# Side-chain substitutions in a minibinder against YaaA

The target was the S4 domain-containing protein YaaA.

Target sequence: MVQKIKIDTEYITLGQFLKLAELIDSGGMAKWFLSEYEIKVNGQQDQRRGRKLRAGDKISIQNAGSFEIV

Starting binder sequence: PTEEEILQIFRVITPRIILKLIRKYEKEIKKIAGNKRKLRKLLRKIIREFRRIFRRIVRRSPIPEELKEEILRENIKDASEKLERFVEMYE

The predicted pose of the binder on its target:
């Protein structure tokens, strides 16, 4: 199952995405989450909190699900 | 389901419990930031709660007993390490 994450801006950062997807509640948790879980953006690993995500981007997170930006 | 599929089901459950516990205790963790003794005591409490929740799920699952032992060992170790590193951010 792929969860759709709707954005109303040109892009969001990977850190902002983690909050929108309800995987974290705060920016402080983003650093920890990114250190603990492997993330792939469009099939390629990317752990940068500032990675820009745009509509159509697909995110998979180790053991935590798959997502698409819409 | 295959053995690997069964193991993967529980690996998916583990982050959900970890995140729920972090949400439950984050305010208390922040209140005692810098106090290593209190943080370590709280960490032990959080890990005990993870163990209790996770063991209940595994023990009630209709899966082979030898897989239950592997699932418990793997996921409790993983969660304990992740929770410790989270709390360590506040020491």
């Amino acid at each position: 199952m792929v969860q759709k994450i709707k954005i109303d801006t040109e892009y969001i950062t990977l850190g902002q995405f983690l909050k929108l997807a309800e995987l974290i509640d705060s920016g402080g948790m983003a650093k920890w989450f990114l250190s603990e879980y492997e993330i792939k953006v469009n099939g390629q690993q990317d752990q940068r909190r500032g990675r820009k995500l745009r509509a159509g981007d697909k995110i998979s997170i180790q053991n935590a699900g798959s997502f698409e930006i819409v | 389901p295959t053995e690997e599929e069964i193991l993967q089901i529980f690996r998916v459950i583990t982050p959900r419990i970890i995140l729920k516990l972090i949400r439950k205790y984050e305010k208390e963790i922040k209140k005692i930031a810098g106090n290593k003794r209190k943080l370590r005591k709280l960490l032990r409490k959080i890990i005990r709660e993870f163990r209790r929740i996770f063991r209940r799920i595994v023990r009630r699952s209709p899966i082979p007993e030898e897989l239950k032992e592997e699932i418990l060992r793997e996921n409790i170790k993983d969660a304990s390490e992740k929770l410790e590193r989270f709390v360590e951010m506040y020491e």

All structures and binding outcomes described here were predicted by computer, not measured.

## 1. K82R

K82, in the binder's third helix, made a backbone hydrogen bond to target W32 and lay against target E36 and Y37. Replacing it with arginine reduced predicted binding, and the starting design remained the baseline. R82 kept those contacts, adding a salt bridge to E36 and a hydrogen bond to that residue's backbone, so the contacts did not explain the loss.

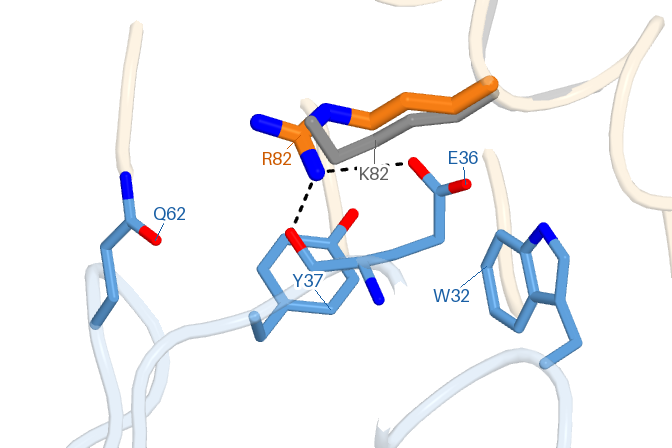
K82R beside target W32, E36, Y37 and Q62, with the old side chain in gray, the new one in orange and target residues in blue. Only one of the repeated predictions is pictured each time, with dashes for its possible hydrogen bonds; the text goes by what most predictions agree on, which may be fewer bonds.

## 2. P15K/R23L

Both substitutions fell in the binder's first helix. P15 touched target Y37 and N63, while R23 formed a salt bridge with target D25 and a hydrogen bond to the backbone of target E22. The modelled interaction became much weaker, and the pair was dropped. The binder could no longer be placed reliably. Removing the arginine's polar bonds or putting a charge beside an aromatic surface could each have been responsible.

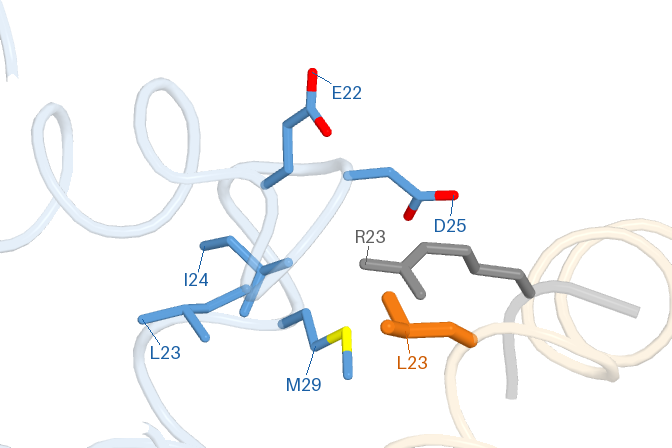
R23L with target E22, L23, I24, D25 and M29.

## 3. P1M/E28K

Neither P1, at the binder's amino terminus, nor E28, in its first helix, had a persistent contact with the target. Predicted binding improved, and this variant became the baseline. The new residues also stayed clear of the interface. An effect on overall charge or on the fold was possible, but neither substitution could be credited alone.

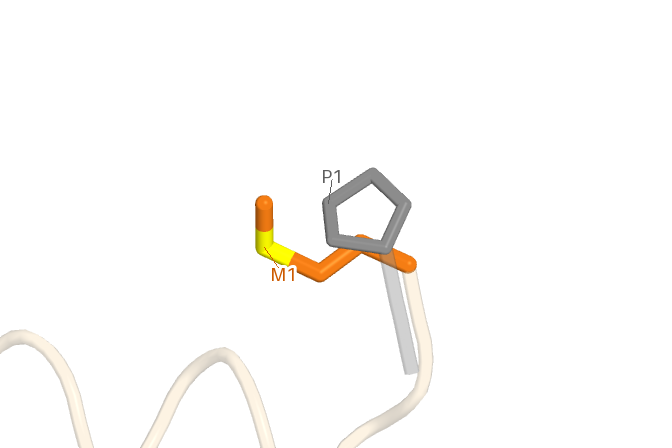
P1M, with no target residue near enough to be drawn.

## 4. F86V/M89K

In the binder's third helix, F86 rested on target M29 and W32, and M89 also touched W32. The predicted effect of replacing both was strongly negative, so the baseline was kept. No dependable bound arrangement emerged. A small valine and a charged lysine probably covered the tryptophan's broad ring poorly, although their contributions could not be separated.

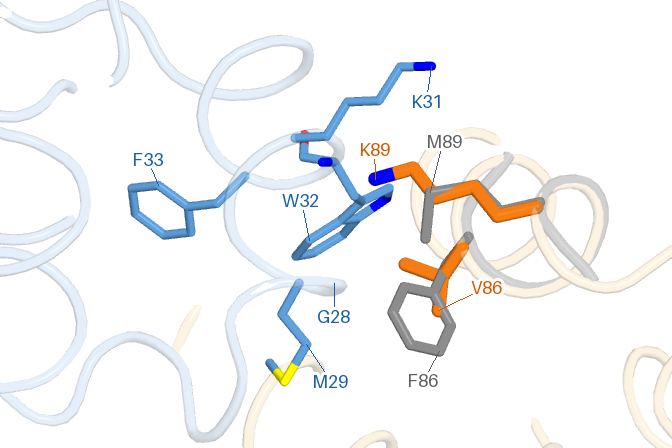
F86V/M89K laid onto the earlier design's pose, with target G28, M29, K31, W32 and F33.

## 5. R11E

Binder R11, in the first helix, only grazed target N63. With glutamate in its place, predicted binding fell sharply, and the variant was set aside. E11 pressed against N63, while binder Q8 lost its hydrogen bond to that residue and binder V12 lost its contact with it. The new contact seemed to come at the expense of a more useful arrangement around the asparagine.

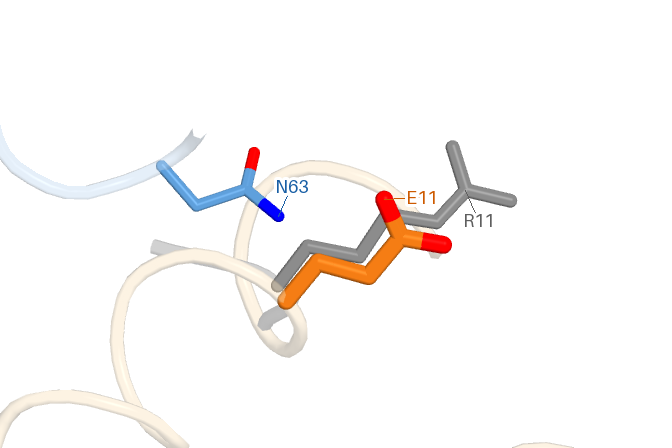
R11E with target N63.

## 6. S61Y

S61 lay in a binder loop and had no regular partner on the target. Tyrosine there weakened the modelled interaction, so serine stayed. Y61 made no lasting target contact either, leaving the result unexplained at the interface. The bulky ring may have suited the loop less well.

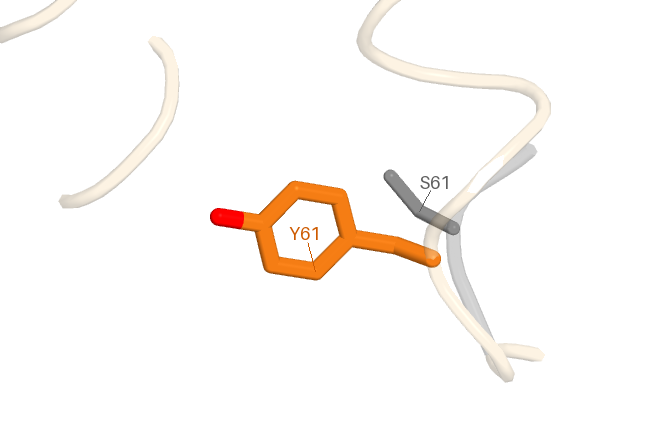
S61Y, with no target residue within drawing distance.

## 7. F86L

This variant exchanged binder F86, whose ring met target M29 and W32, for leucine. Predicted binding was greatly reduced, and the baseline stood. L86 still reached both residues; elsewhere, binder L19 lost touch with W32 and binder K82 gained a salt bridge to target E36. Leucine is hydrophobic but smaller and not flat, and it probably could not reproduce the ring's fit against methionine and tryptophan.

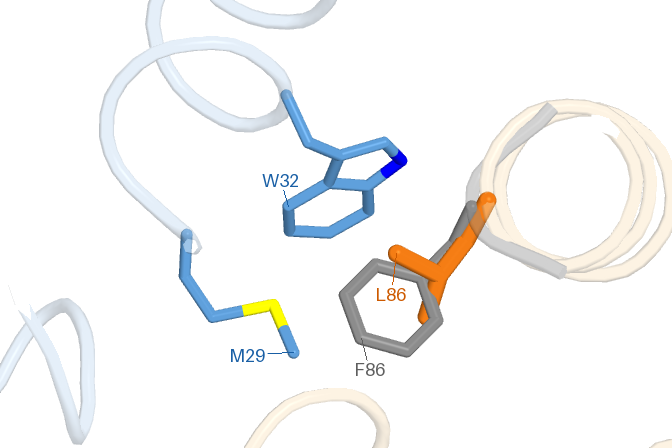
F86L with target M29 and W32.

## 8. R11N

Binder R11, with its marginal contact to target N63, was changed to neutral asparagine. The modelled interaction weakened greatly, and arginine was retained. Like glutamate, N11 settled against N63, and the hydrogen bond from binder Q8 disappeared. Charge reversal alone therefore could not account for both variants. The long, positive arginine may have helped indirectly, by favoring a geometry in which Q8 reached N63.

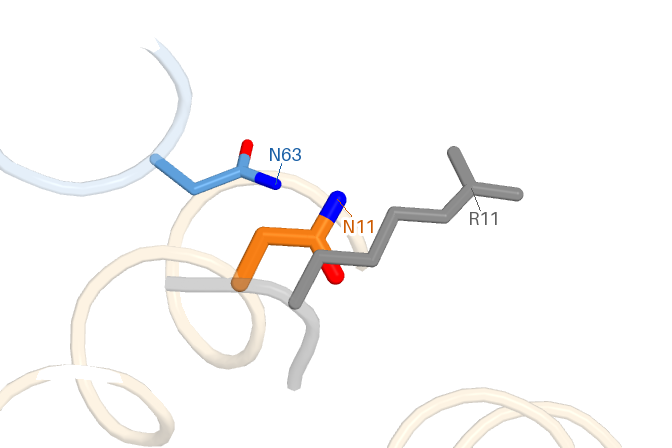
R11N with target N63.

## 9. L19I

L19, in the binder's first helix, sat among target L23, W32 and F33. Its isomer isoleucine left predicted binding essentially unchanged and was not adopted. I19 kept the contact with L23 and touched target M29 in place of the two aromatic residues. The position apparently tolerated either aliphatic shape, which also suggested that its lost W32 contact was not the main cost of F86L.

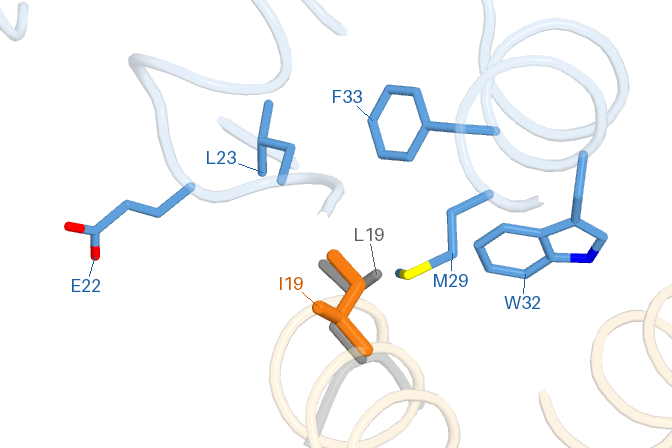
L19I with target E22, L23, M29, W32 and F33.

## 10. F86M

Methionine replaced binder F86, the neighbor of target M29 and W32. The substitution had a large negative effect on predicted binding and was discarded. M86 touched only W32. As with leucine, binder L19 parted from W32 and binder K82 formed a salt bridge with target E36. Together the two variants suggested that this site needed the breadth and rigidity of an aromatic ring.

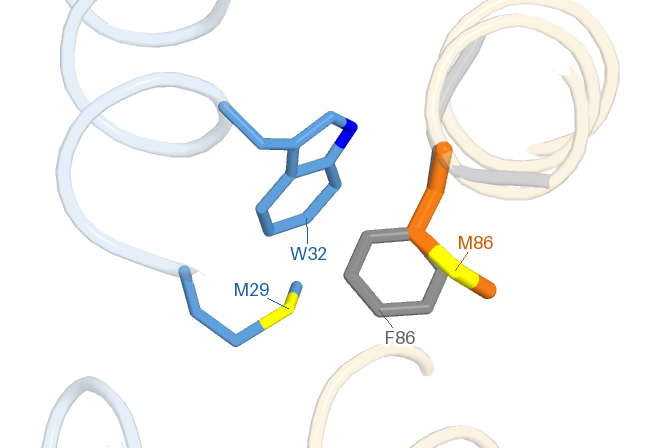
F86M with target M29 and W32.

## 11. I18L/Y90F

Binder I18, in the first helix, leaned on target W32, whereas binder Y90, in the third, had no sustained target contact. The modelled interaction was much weaker, and neither substitution was kept.

L18 left W32 and merely brushed target Y37, while F90 remained off the interface. Binder L19 also lost W32. New contacts from binder R11, P15 and K82 to target N63, A64 and E36, respectively, did not compensate. Looser packing around W32 was a plausible cause, but the missing tyrosine hydroxyl might also have mattered.

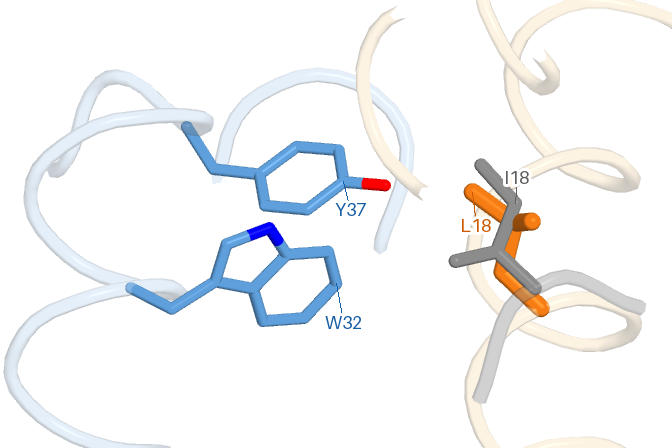
I18L with target W32 and Y37.

## 12. P15L

Binder P15, which met target Y37 and N63 from the first helix, became leucine. The modelled interaction grew stronger, and the substitution joined P1M/E28K in the baseline. L15 kept both partners and also reached target F33 and A64. Binder M89 gained a contact with target G28, while binder L19 gave up target W32 and F33. Leucine probably filled this partly aromatic patch more fully, and removing a proline may also have made the helix more regular.

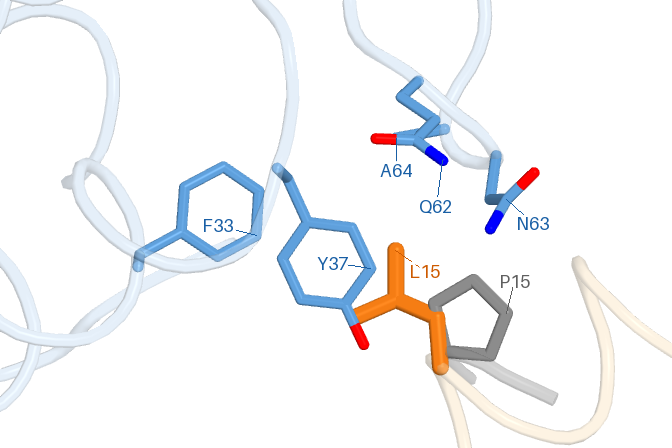
P15L with target F33, Y37, Q62, N63 and A64.

## 13. I22F

I22, in the binder's first helix, nestled against target M29 and W32. Predicted binding was reduced with phenylalanine, so isoleucine remained. F22 touched the same two residues and gained no new partner. The contacts gave no clear reason, though the larger ring may have fitted awkwardly on a surface shared with binder F86.

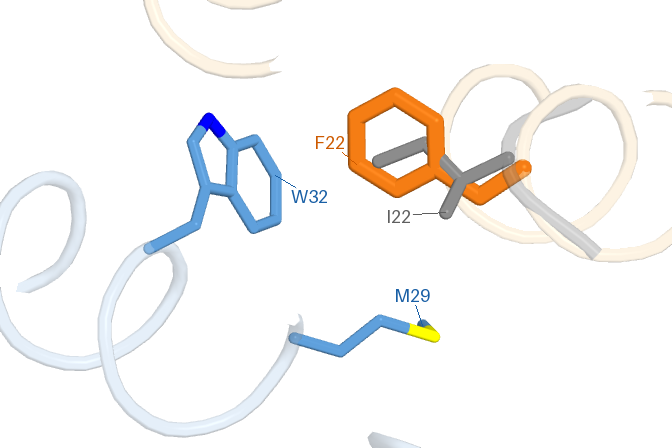
I22F with target M29 and W32.

## 14. K30M/E84K

Binder K30, in the first helix, lightly touched target S26, and binder E84, in the third, had no consistent target partner. The predicted effect was about neutral, and the baseline carried on without the pair. Neither M30 nor K84 engaged the target steadily, suggesting that the glancing contact with S26 had contributed little.

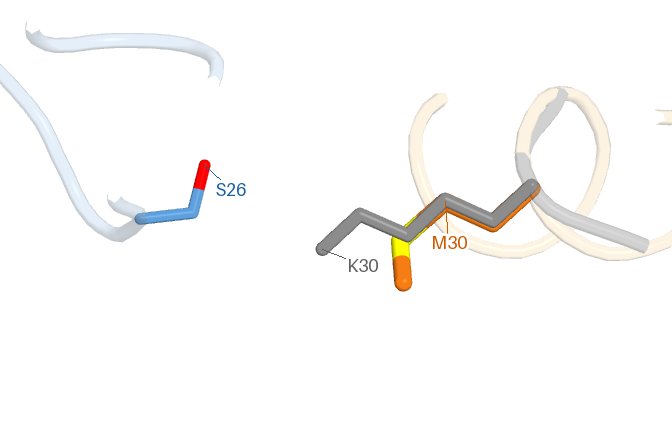
K30M with target S26.

## 15. L15W/F86S

Binder L15 contacted target F33, Y37, N63 and A64, while binder F86 covered target M29 and W32. Enlarging the first and shrinking the second cut predicted binding severely, and the variant was rejected. Its position on the target became uncertain. Loss of the F86 ring could have sufficed, given the earlier single substitutions, so whether tryptophan would fit at position 15 remained open.

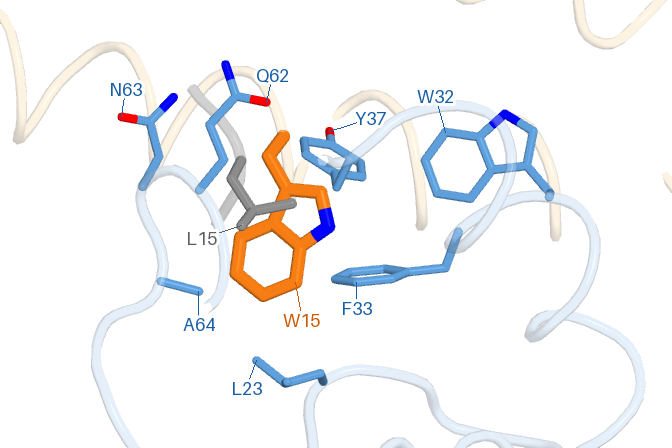
L15W with target L23, W32, F33, Y37, Q62, N63 and A64.

## 16. R16E

R16, in the binder's first helix, skimmed target L23 and A64. Reversing its charge left the modelled interaction about as strong as before, and the baseline was unaltered. E16 held no regular target contact. Unlike the substitutions at binder R11, this one disturbed no neighboring contacts, which may explain why it was tolerated.

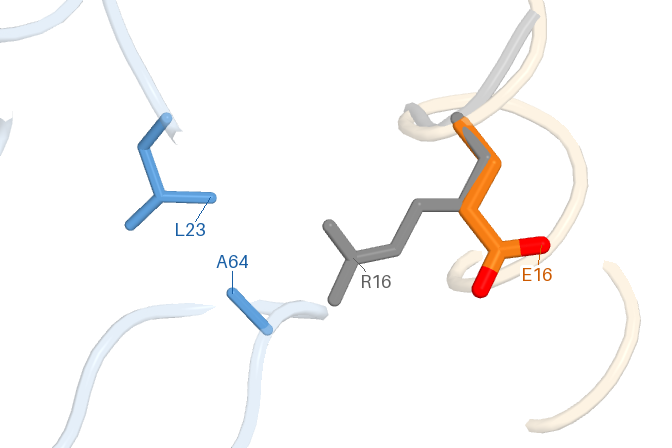
R16E with target L23 and A64.

## 17. E49K

E49 lay in the binder's second helix, without a stable contact to the target. Lysine made no appreciable difference to predicted binding and was not carried forward. K49 likewise stayed out of the interface, so the charge here probably mattered little for recognition.

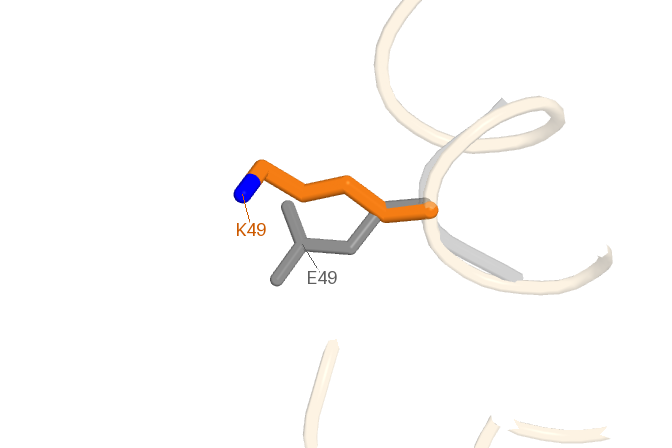
E49K, with no target residue close enough to appear.

## The best design and what the target favors

The best design carried P1M/P15L/E28K. Its predicted binding was much improved over the start, and its interface was modelled with confidence.

Final binder sequence: MTEEEILQIFRVITLRIILKLIRKYEKKIKKIAGNKRKLRKLLRKIIREFRRIFRRIVRRSPIPEELKEEILRENIKDASEKLERFVEMYE

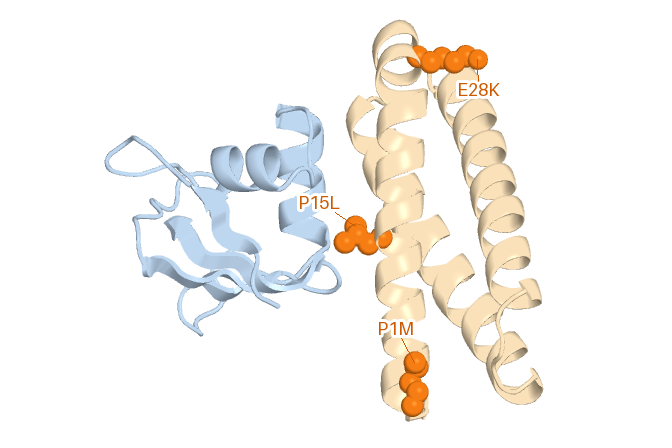
The whole final complex, with the target in pale blue, the binder in pale orange and side chains that differ from the start as orange spheres.

The predictions favored a binder whose first and third helices surround target W32 and nearby M29 with nonpolar side chains. Binder position 86 had the clearest requirement, with phenylalanine far ahead of leucine or methionine. Isoleucine was preferred to phenylalanine at 22. Binder I18 and M89 completed the cover of W32, although neither was changed alone. Leucine at binder position 15 extended the packing to target F33 and A64, and position 19 accepted leucine or isoleucine against target L23.

Polar contacts bordered this core. Binder Q8 hydrogen-bonded to target N63, with binder V12 packed alongside and arginine preferred at 11. Binder R23 and R85 formed salt bridges with target D25 and E36, respectively, and binder E26 hydrogen-bonded to target S26, though none of these three was tested singly. At binder position 82, lysine was favored over arginine.

The predictions argued against removing the ring at binder position 86, adding bulk at 22 or at loop position 61, and disturbing the hydrogen bond from Q8. They also gave no support for adding a salt bridge from position 82 to target E36, since every variant that gained one had weaker predicted binding.